# Tuning an antibody Fv against a PepSY domain-containing protein

The target, a PepSY domain-containing protein from Thermoproteaceae (possibly a single domain of it): MYYYEEAPIAAMGRTPAEARVYKYVECSVVEKSATALTAMCKPNTLIKIYKQEGEGVEYVVEFTDTDTGLTEKYRVDLSTAVVIRRYLESRSR

The starting antibody Fv: VH: QVQLQESGPGLVAPSQSLSITCTVSGFSLTSYFMNWVRQPPGKGLEWLGMILQAGSAFYNSALKSRLSISKDNSKSQVFLKMNSLHTDDTARYYCARIPGSSMDYWGQGTTLTVSS VL: DIVLTQSPASLSASVGETVTITCRASGNIENRLAWYQQKQGKSPQLLVYYGSRLADGVPSRFSGSGSGTQYSLKINSLQPDDFGSYYCQHSVFLPWTFGGGTKLEIK

Computed backbone of the complex, before any changes:
Amino acid sequence: MYYYEEAPIAAMGRTPAEARVYKYVECSVVEKSATALTAMCKPNTLIKIYKQEGEGVEYVVEFTDTDTGLTEKYRVDLSTAVVIRRYLESRSR
Amino acid sequence: QVQLQESGPGLVAPSQSLSITCTVSGFSLTSYFMNWVRQPPGKGLEWLGMILQAGSAFYNSALKSRLSISKDNSKSQVFLKMNSLHTDDTARYYCARIPGSSMDYWGQGTTLTVSS
Amino acid sequence: DIVLTQSPASLSASVGETVTITCRASGNIENRLAWYQQKQGKSPQLLVYYGSRLADGVPSRFSGSGSGTQYSLKINSLQPDDFGSYYCQHSVFLPWTFGGGTKLEIK
Repeated sequence: MYYYEEAPIAAMGRTPAEARVYKYVECSVVEKSATALTAMCKPNTLIKIYKQEGEGVEYVVEFTDTDTGLTEKYRVDLSTAVVIRRYLESRSR
Repeated sequence: QVQLQESGPGLVAPSQSLSITCTVSGFSLTSYFMNWVRQPPGKGLEWLGMILQAGSAFYNSALKSRLSISKDNSKSQVFLKMNSLHTDDTARYYCARIPGSSMDYWGQGTTLTVSS
Repeated sequence: DIVLTQSPASLSASVGETVTITCRASGNIENRLAWYQQKQGKSPQLLVYYGSRLADGVPSRFSGSGSGTQYSLKINSLQPDDFGSYYCQHSVFLPWTFGGGTKLEIK
């Protein structure tokens, strides 16, 4: 399932995925490659970014609650994926 | 009724590979994370890894190069594979269900002995 | 990796005594801590999760407490069935890790 959000976040220069990811302050990178990154962020969230094969613009950001297993997916463009990846790396130690 | 049962080869020679199957019933692998944990004789518990509902797997840092976890949701089975076995891999191997951040149901375990 | 250090490593006590086992984490685990009991020859069983919540069917004489990096399991009025090994486990970051265990023996 994919989520999009408009207007208020766009007016602030952020997509819904960016706005959500910025709530996480302390993370640890679990795996990374040229096209993907997984981070575990306190207290209970896995965040995955990966290139989706197929048509169109095609990165996905997944948020998985490790207590419930609920996964929420955002479709993002390359520029948003790069911003989120940089952010997660900067919050990881 | 939730049940987990591990099955494996029992005895394996060094440098060979291990394959253990965890067969589950009473719940769906699409709804829970699954763990593998081992315990050498007379020693403590060691977390080996986990597999998420969607199939991504994560591993103990020290063993990552030798481990693979996968599953078949339709068969209610989770698989642990480990390459390049050493005698130090001798242990009881457990699978366990995660409803959250903890393991609420465990199998009885299966013993692996690595001996020449 | 987060390291969990349990103390003591072993403990002797009599039926009816109260004991406390501790688990210290190398970083803040924010109550993402579980305790397991393992009786001789048996699989581990969950006692406590989220630092202080009792699993279903666990007697109220067990209690978990703590925060941050310091956690404890307290067993009031020990029963014969309580002897065995106890392990803590964190789930704040991957990989998940267990403490080294505490063996509780009858005096």

The site spanned strands carrying Val30, Glu31, Thr38, Met40, Leu46, Lys48, Thr64 and Gly69, plus loops carrying Glu26, Lys42, Pro43, Thr66 and Asp67. Target residues appear without a prefix, while H: and L: mark the antibody's heavy and light chains, each numbered sequentially.

Every structure and outcome here was computed, and none was measured. Each step was compared with the baseline, meaning the best design up to that point.

## 1. L:V92T

L:Val92 in CDR-L3 packed against Lys42. Threonine there was predicted to be deleterious, and the complex could not be modelled with confidence. The two side chains have similar shapes, so a hydroxyl may have suited the hydrocarbon stem of the lysine less well than a methyl.

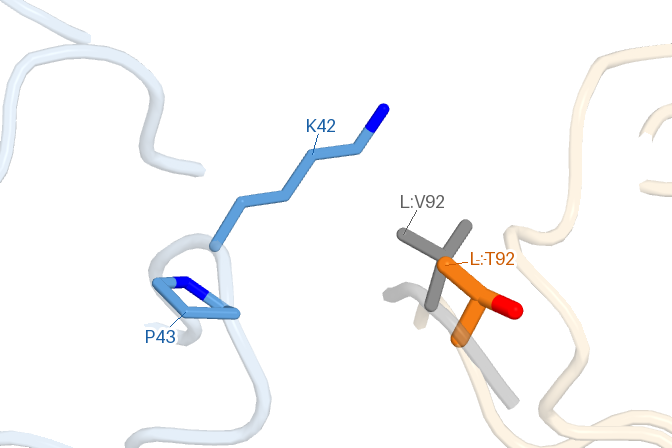
L:V92T beside Lys42 and Pro43, with the old side chain gray, the new one orange and target residues blue. Only one of the repeated predictions is pictured each time, with dashes for its possible hydrogen bonds; the text goes by what most predictions agree on, which may be fewer bonds.

## 2. H:Q53E

H:Gln53 in CDR-H2 only grazed Thr68 and Gly69. Glutamate scored below the baseline, with no reliable pose. Such faint contacts explain little, though a negative charge may have been unwelcome near a stretch containing Asp65 and Asp67.

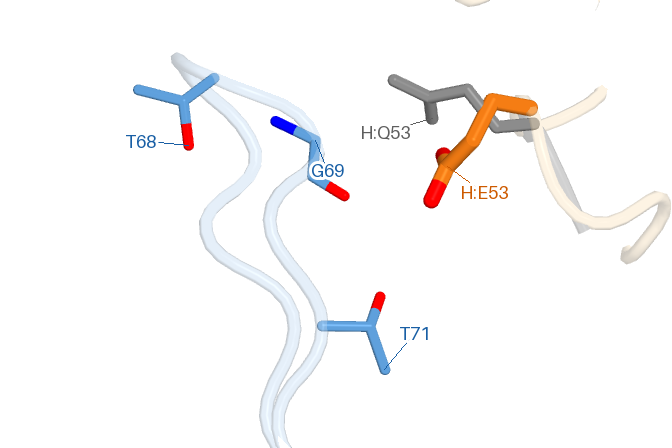
H:Q53E overlaid on the baseline pose near Thr68, Gly69 and Thr71.

## 3. H:F33H

H:Phe33 in CDR-H1 rested on Thr66 and Gly69. The histidine variant underperformed in silico, and its placement was uncertain. Histidine kept a flat ring but added polarity, which suggested that nonpolar character mattered here.

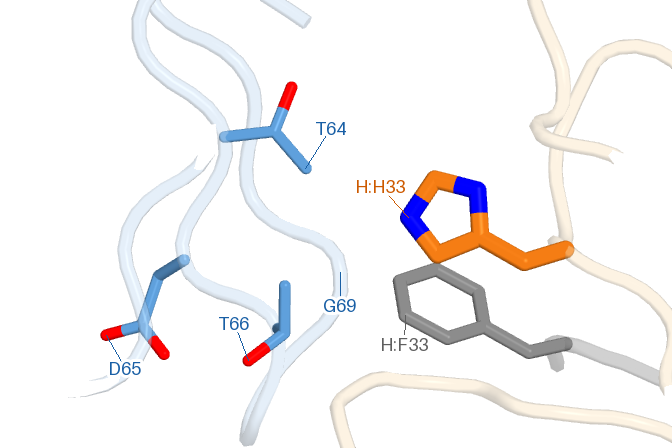
H:F33H with Thr64, Asp65, Thr66 and Gly69.

## 4. H:S56P + L:R32S

H:Ser56 in CDR-H2 hydrogen-bonded to Lys48, and L:Arg32 in CDR-L1 formed a salt bridge with Asp67. The pair was predicted to impair binding and gave no dependable model. Proline lacks a hydroxyl and serine lacks a charge, so either lost interaction could have been responsible.

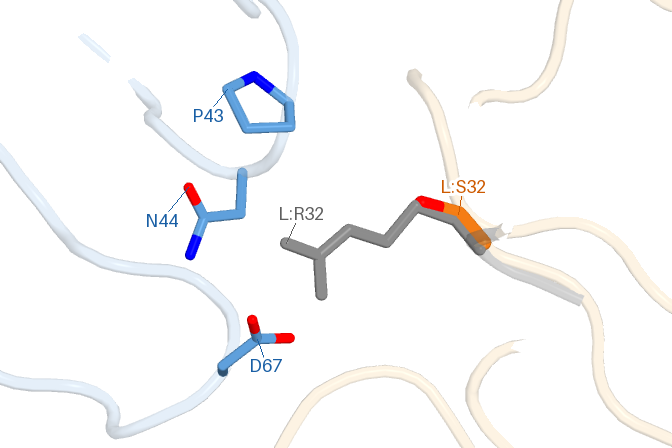
L:R32S superimposed on the baseline pose with Pro43, Asn44 and Asp67.

## 5. H:F33V + H:L52F + L:F93G

H:Phe33 lay on Thr66 and Gly69, and H:Leu52 in CDR-H2 on Leu46. L:Phe93 in CDR-L3 covered Glu26, Cys27, Ser28, Met40 and Lys42. This combination scored below the baseline and left the binding mode unresolved. Removing the broadly packed light-chain ring was a plausible cause, but the three effects could not be separated.

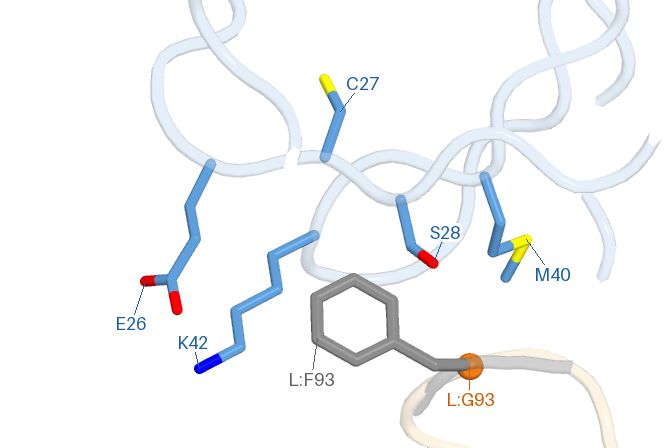
L:F93G overlaid on the baseline pose with Glu26, Cys27, Ser28, Met40 and Lys42.

## 6. H:L52R

H:Leu52 made a hydrophobic contact with Leu46. Arginine was predicted to be deleterious, and no trustworthy pose emerged. A long, charged side chain probably fitted badly against that nonpolar partner.

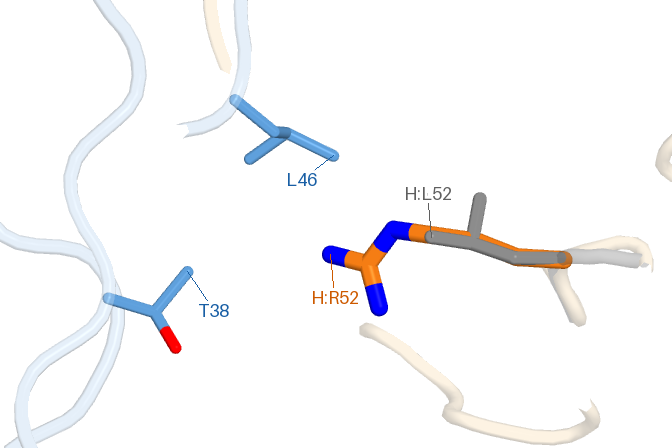
H:L52R placed on the baseline pose near Thr38 and Leu46.

## 7. L:F93L

This time the L:Phe93 ring, spread between Glu26, Met40 and Lys42, was exchanged on its own. Leucine underperformed in silico, with an uncertain complex. Hydrophobicity alone seemed insufficient, perhaps because a smaller, branched side chain could not cover the same surface.

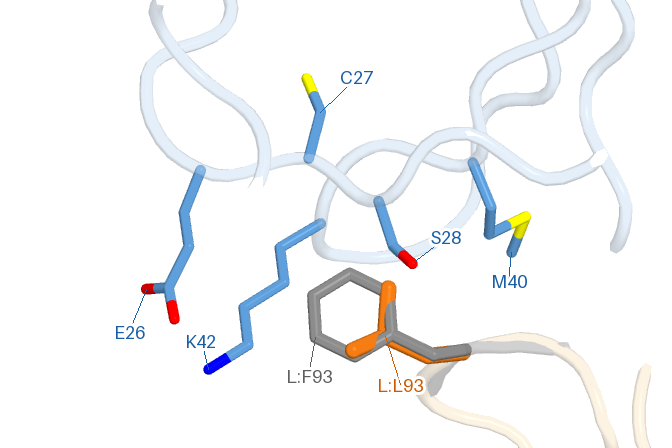
L:F93L superimposed on the baseline pose with Glu26, Cys27, Ser28, Met40 and Lys42.

## 8. H:F58S

H:Phe58 in CDR-H2 packed against Val30, Glu31, Thr38 and Leu46. Serine was predicted to impair binding and could not be placed reliably. A small polar residue would likely have left this partly hydrophobic patch uncovered.

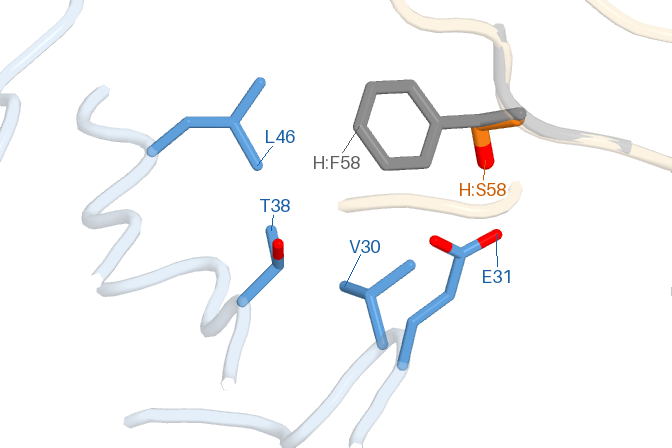
H:F58S overlaid on the baseline pose with Val30, Glu31, Thr38 and Leu46.

## 9. L:L94I

L:Leu94 in CDR-L3 touched Val30. Its isomer scored below the baseline, without a convincing pose. Isoleucine branches closer to the backbone, which may have altered the fit or the loop's shape.

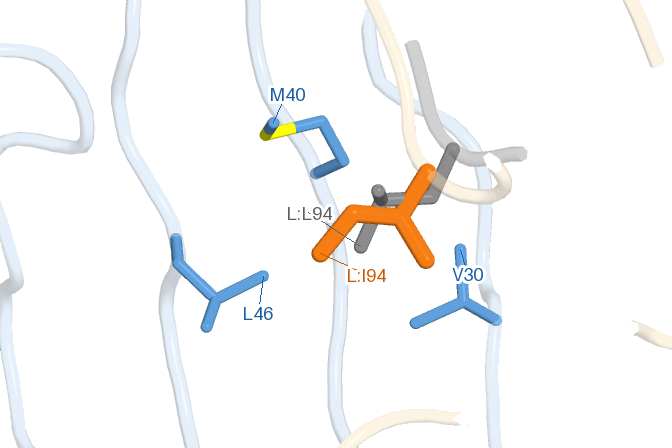
L:L94I with Val30, Met40 and Leu46.

## 10. H:S101D

H:Ser101 in CDR-H3 sat just within reach of Thr66 and Asp67. The aspartate variant underperformed in silico, and its orientation remained unclear. Repulsion from Asp67 was the simplest explanation.

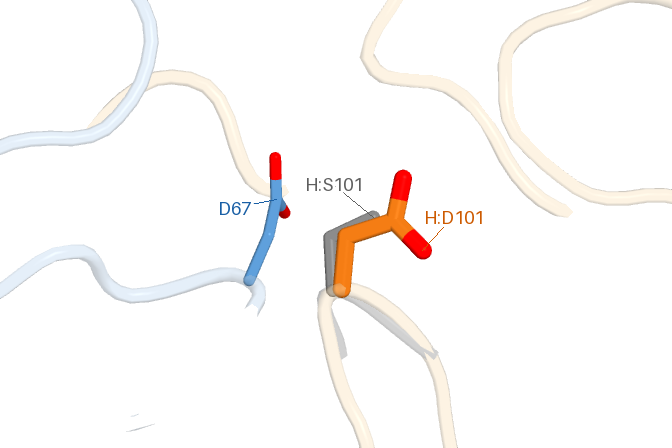
H:S101D placed on the baseline pose beside Asp67.

## 11. H:G100R

H:Gly100, also in CDR-H3, had only marginal contact with Thr66 and Asp67. Arginine was predicted to improve binding by a large margin, and this variant became the baseline.

H:Arg100 formed a backbone-to-backbone hydrogen bond with Asp67, while H:Ser101 gained hydrogen bonds to both the side chain and backbone of Thr66. The arginine showed no salt bridge. Replacing a flexible glycine may instead have settled CDR-H3 against the target loop, possibly helped by positive charge near an acidic stretch.

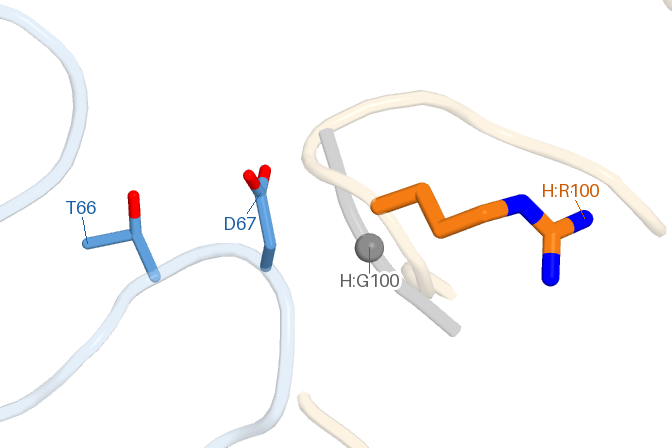
H:G100R with Thr66 and Asp67.

## 12. H:F58L + L:E30N

In the new baseline, H:Phe58 packed against Val30, Glu31 and Thr38. L:Glu30 in CDR-L1 leaned on Lys42 but lay close to the like-charged Glu26. The double substitution outperformed the baseline in silico and was carried forward.

H:Leu58 packed against Leu46, L:Asn30 kept the Lys42 contact and hydrogen-bonded to it, and H:Gln53 came to rest on Gly69. Unlike serine, leucine preserved a hydrophobic contact, while asparagine removed a likely repulsion. Either could have supplied the gain.

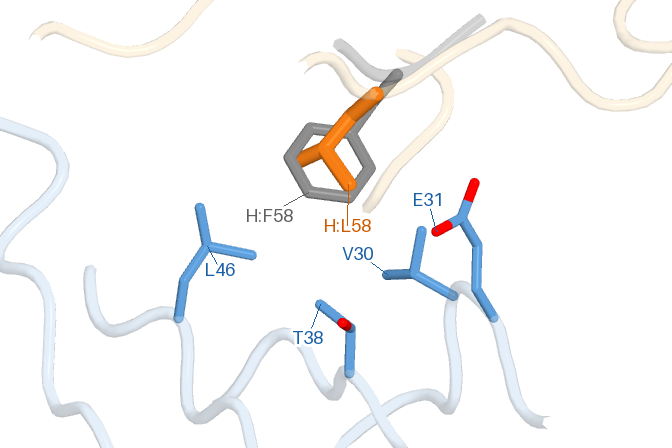
H:F58L with Val30, Glu31, Thr38 and Leu46.

## 13. H:F33L + H:R100G + L:F93W

H:Phe33 contacted Thr66 and Gly69, H:Arg100 paired with the Asp67 backbone, and L:Phe93 still covered its patch around Met40. The variant scored far below the baseline, and no credible pose was found. Undoing the large gain of step 11 probably accounted for much of this, so the result said little about leucine or tryptophan individually.

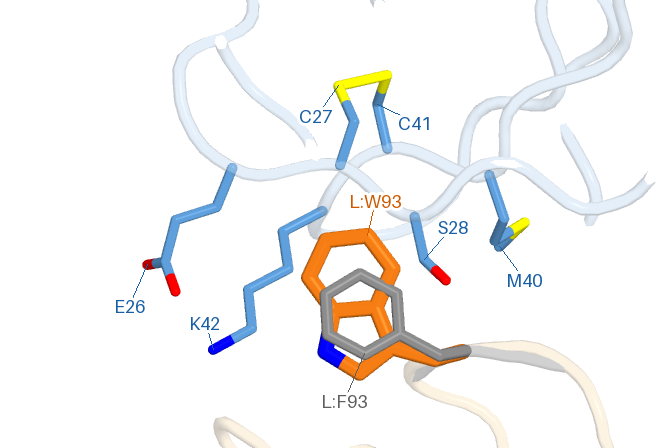
L:F93W overlaid on the baseline pose with Glu26, Cys27, Ser28, Met40, Cys41 and Lys42.

## 14. H:S56K + L:R32M

H:Ser56 hydrogen-bonded to Lys48. Besides its Asp67 salt bridge, L:Arg32 now packed against Pro43 and hydrogen-bonded to that residue's backbone. The pair was predicted to be strongly deleterious, and the model was unreliable. Lysine would have faced another lysine, and methionine could replace neither of the arginine's polar interactions. As in step 4, the blame could not be divided.

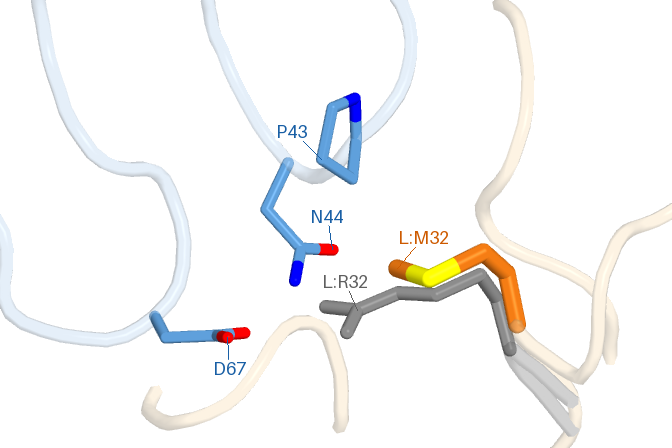
L:R32M with Pro43, Asn44 and Asp67.

## 15. H:F33L + L:F93A

Two rings were replaced: H:Phe33, over Thr66 and Gly69, and L:Phe93, over Glu26, Cys27, Ser28, Met40 and Lys42. The result underperformed the baseline in silico.

H:Leu33 kept both partners and added Thr64. H:Gln53 gained a hydrogen bond to the Gly69 backbone, and H:Leu58 reached Glu31 and Thr38. In contrast, L:Ala93 merely brushed Met40, and the hydrogen bonds from L:Asn30 to Lys42 and from L:Arg32 to Pro43 disappeared. The losses clustered on the light chain, pointing to the alanine.

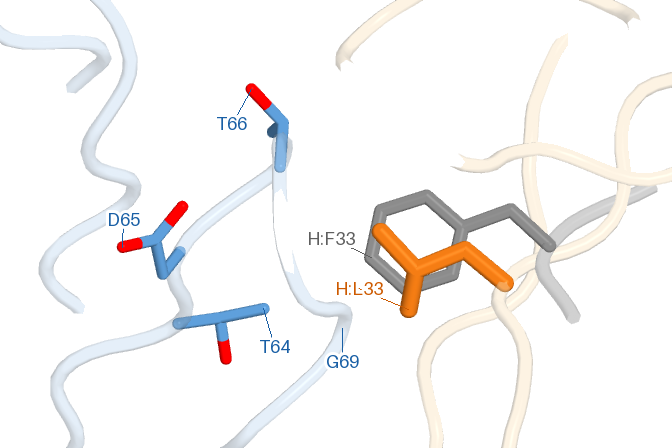
H:F33L with Thr64, Asp65, Thr66 and Gly69.

## 16. H:F33L

Here H:Phe33, still against Thr66 and Gly69, was the only residue changed. Leucine was predicted to be beneficial and joined the baseline.

It kept the same two contacts. H:Gln53 gained the hydrogen bond to the Gly69 backbone, and H:Ser101 added packing and a backbone-to-backbone hydrogen bond with Thr66. A smaller but still nonpolar side chain may have let the neighboring loops settle closer. This result also tied the loss in step 15 to L:F93A.

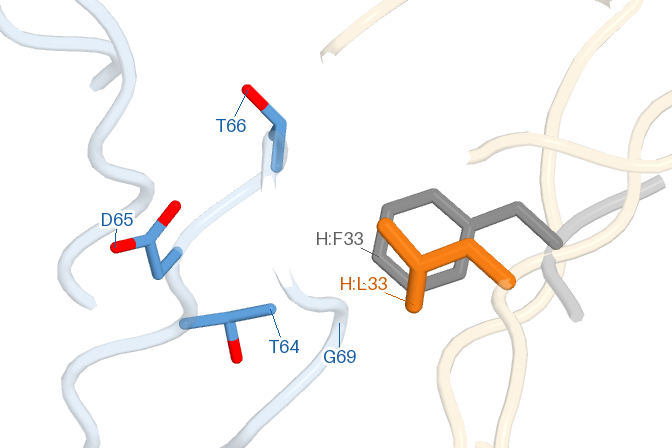
H:F33L as a single substitution, with Thr64, Asp65, Thr66 and Gly69.

## 17. H:Q53P + H:S56T + H:P99V

H:Gln53 packed against Gly69 and hydrogen-bonded to its backbone, H:Ser56 bonded to Lys48, and H:Pro99 in CDR-H3 skimmed Thr66 and Asp67. The triple substitution scored above the baseline and was kept.

H:Pro53 gave up the hydrogen bond but stayed on Gly69. H:Thr56 retained the Lys48 bond and added packing, while H:Val99 remained peripheral. H:Leu52 gained contacts with Leu46 and Thr64, and H:Leu33 lost Gly69. Closer CDR-H2 packing may have helped, but no single substitution could be credited.

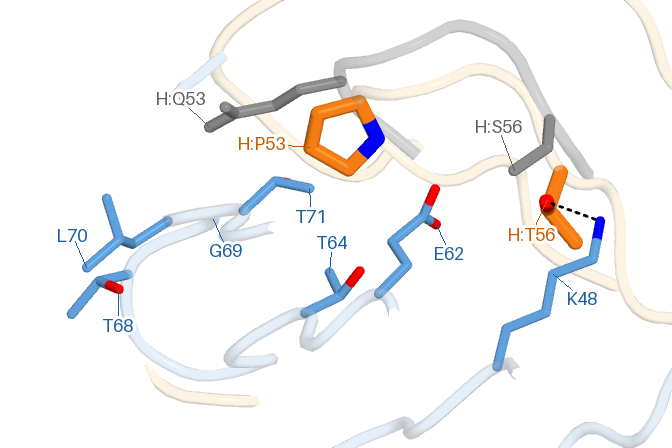
H:Q53P + H:S56T with Lys48, Glu62, Thr64, Thr68, Gly69, Leu70 and Thr71.

## The final design

The best design overall came from step 17: VH: QVQLQESGPGLVAPSQSLSITCTVSGFSLTSYLMNWVRQPPGKGLEWLGMILPAGTALYNSALKSRLSISKDNSKSQVFLKMNSLHTDDTARYYCARIVRSSMDYWGQGTTLTVSS VL: DIVLTQSPASLSASVGETVTITCRASGNINNRLAWYQQKQGKSPQLLVYYGSRLADGVPSRFSGSGSGTQYSLKINSLQPDDFGSYYCQHSVFLPWTFGGGTKLEIK

It carried H:F33L + H:Q53P + H:S56T + H:F58L + H:P99V + H:G100R + L:E30N. It far outperformed the starting Fv in silico, and its interface was modelled with confidence.

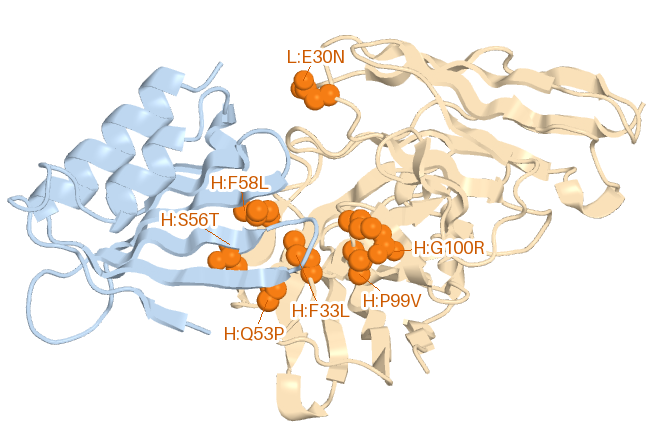
The final complex, with the target pale blue, the binder pale orange and side chains that differ from the start as orange spheres.

## What the predictions favored for this target

The Thr66–Asp67 loop was the hub. The predictions favored arginine over glycine at H:100, and a small hydrogen-bonding serine at H:101. L:Arg32 and L:Tyr50 also engaged Asp67, while L:Trp96 packed against Thr66.

Nonpolar side chains suited the neighboring surface: leucine at H:33 on Thr64 and Thr66, at H:52 and H:58 around Leu46, and at L:94 on Val30. Phenylalanine was favored at L:93 over the Met40 patch, where every variant with a replacement scored lower.

Around the edges, the best model had proline at H:53 on Gly69, a hydroxyl at H:56 for Lys48, and a salt bridge from H:Lys64 to Glu31. L:Asn28, L:Asn30 and L:Val92 surrounded Lys42. The choices at H:53, H:56, H:58, H:99 and L:30 were supported only in combination.

The predictions argued against acidic residues at H:53 and H:101, against polar or charged replacements at H:33, H:52, H:58 and L:92, and against shrinking L:Phe93. Even isoleucine at L:94 was disfavored, as were both variants that changed L:Arg32 together with H:Ser56.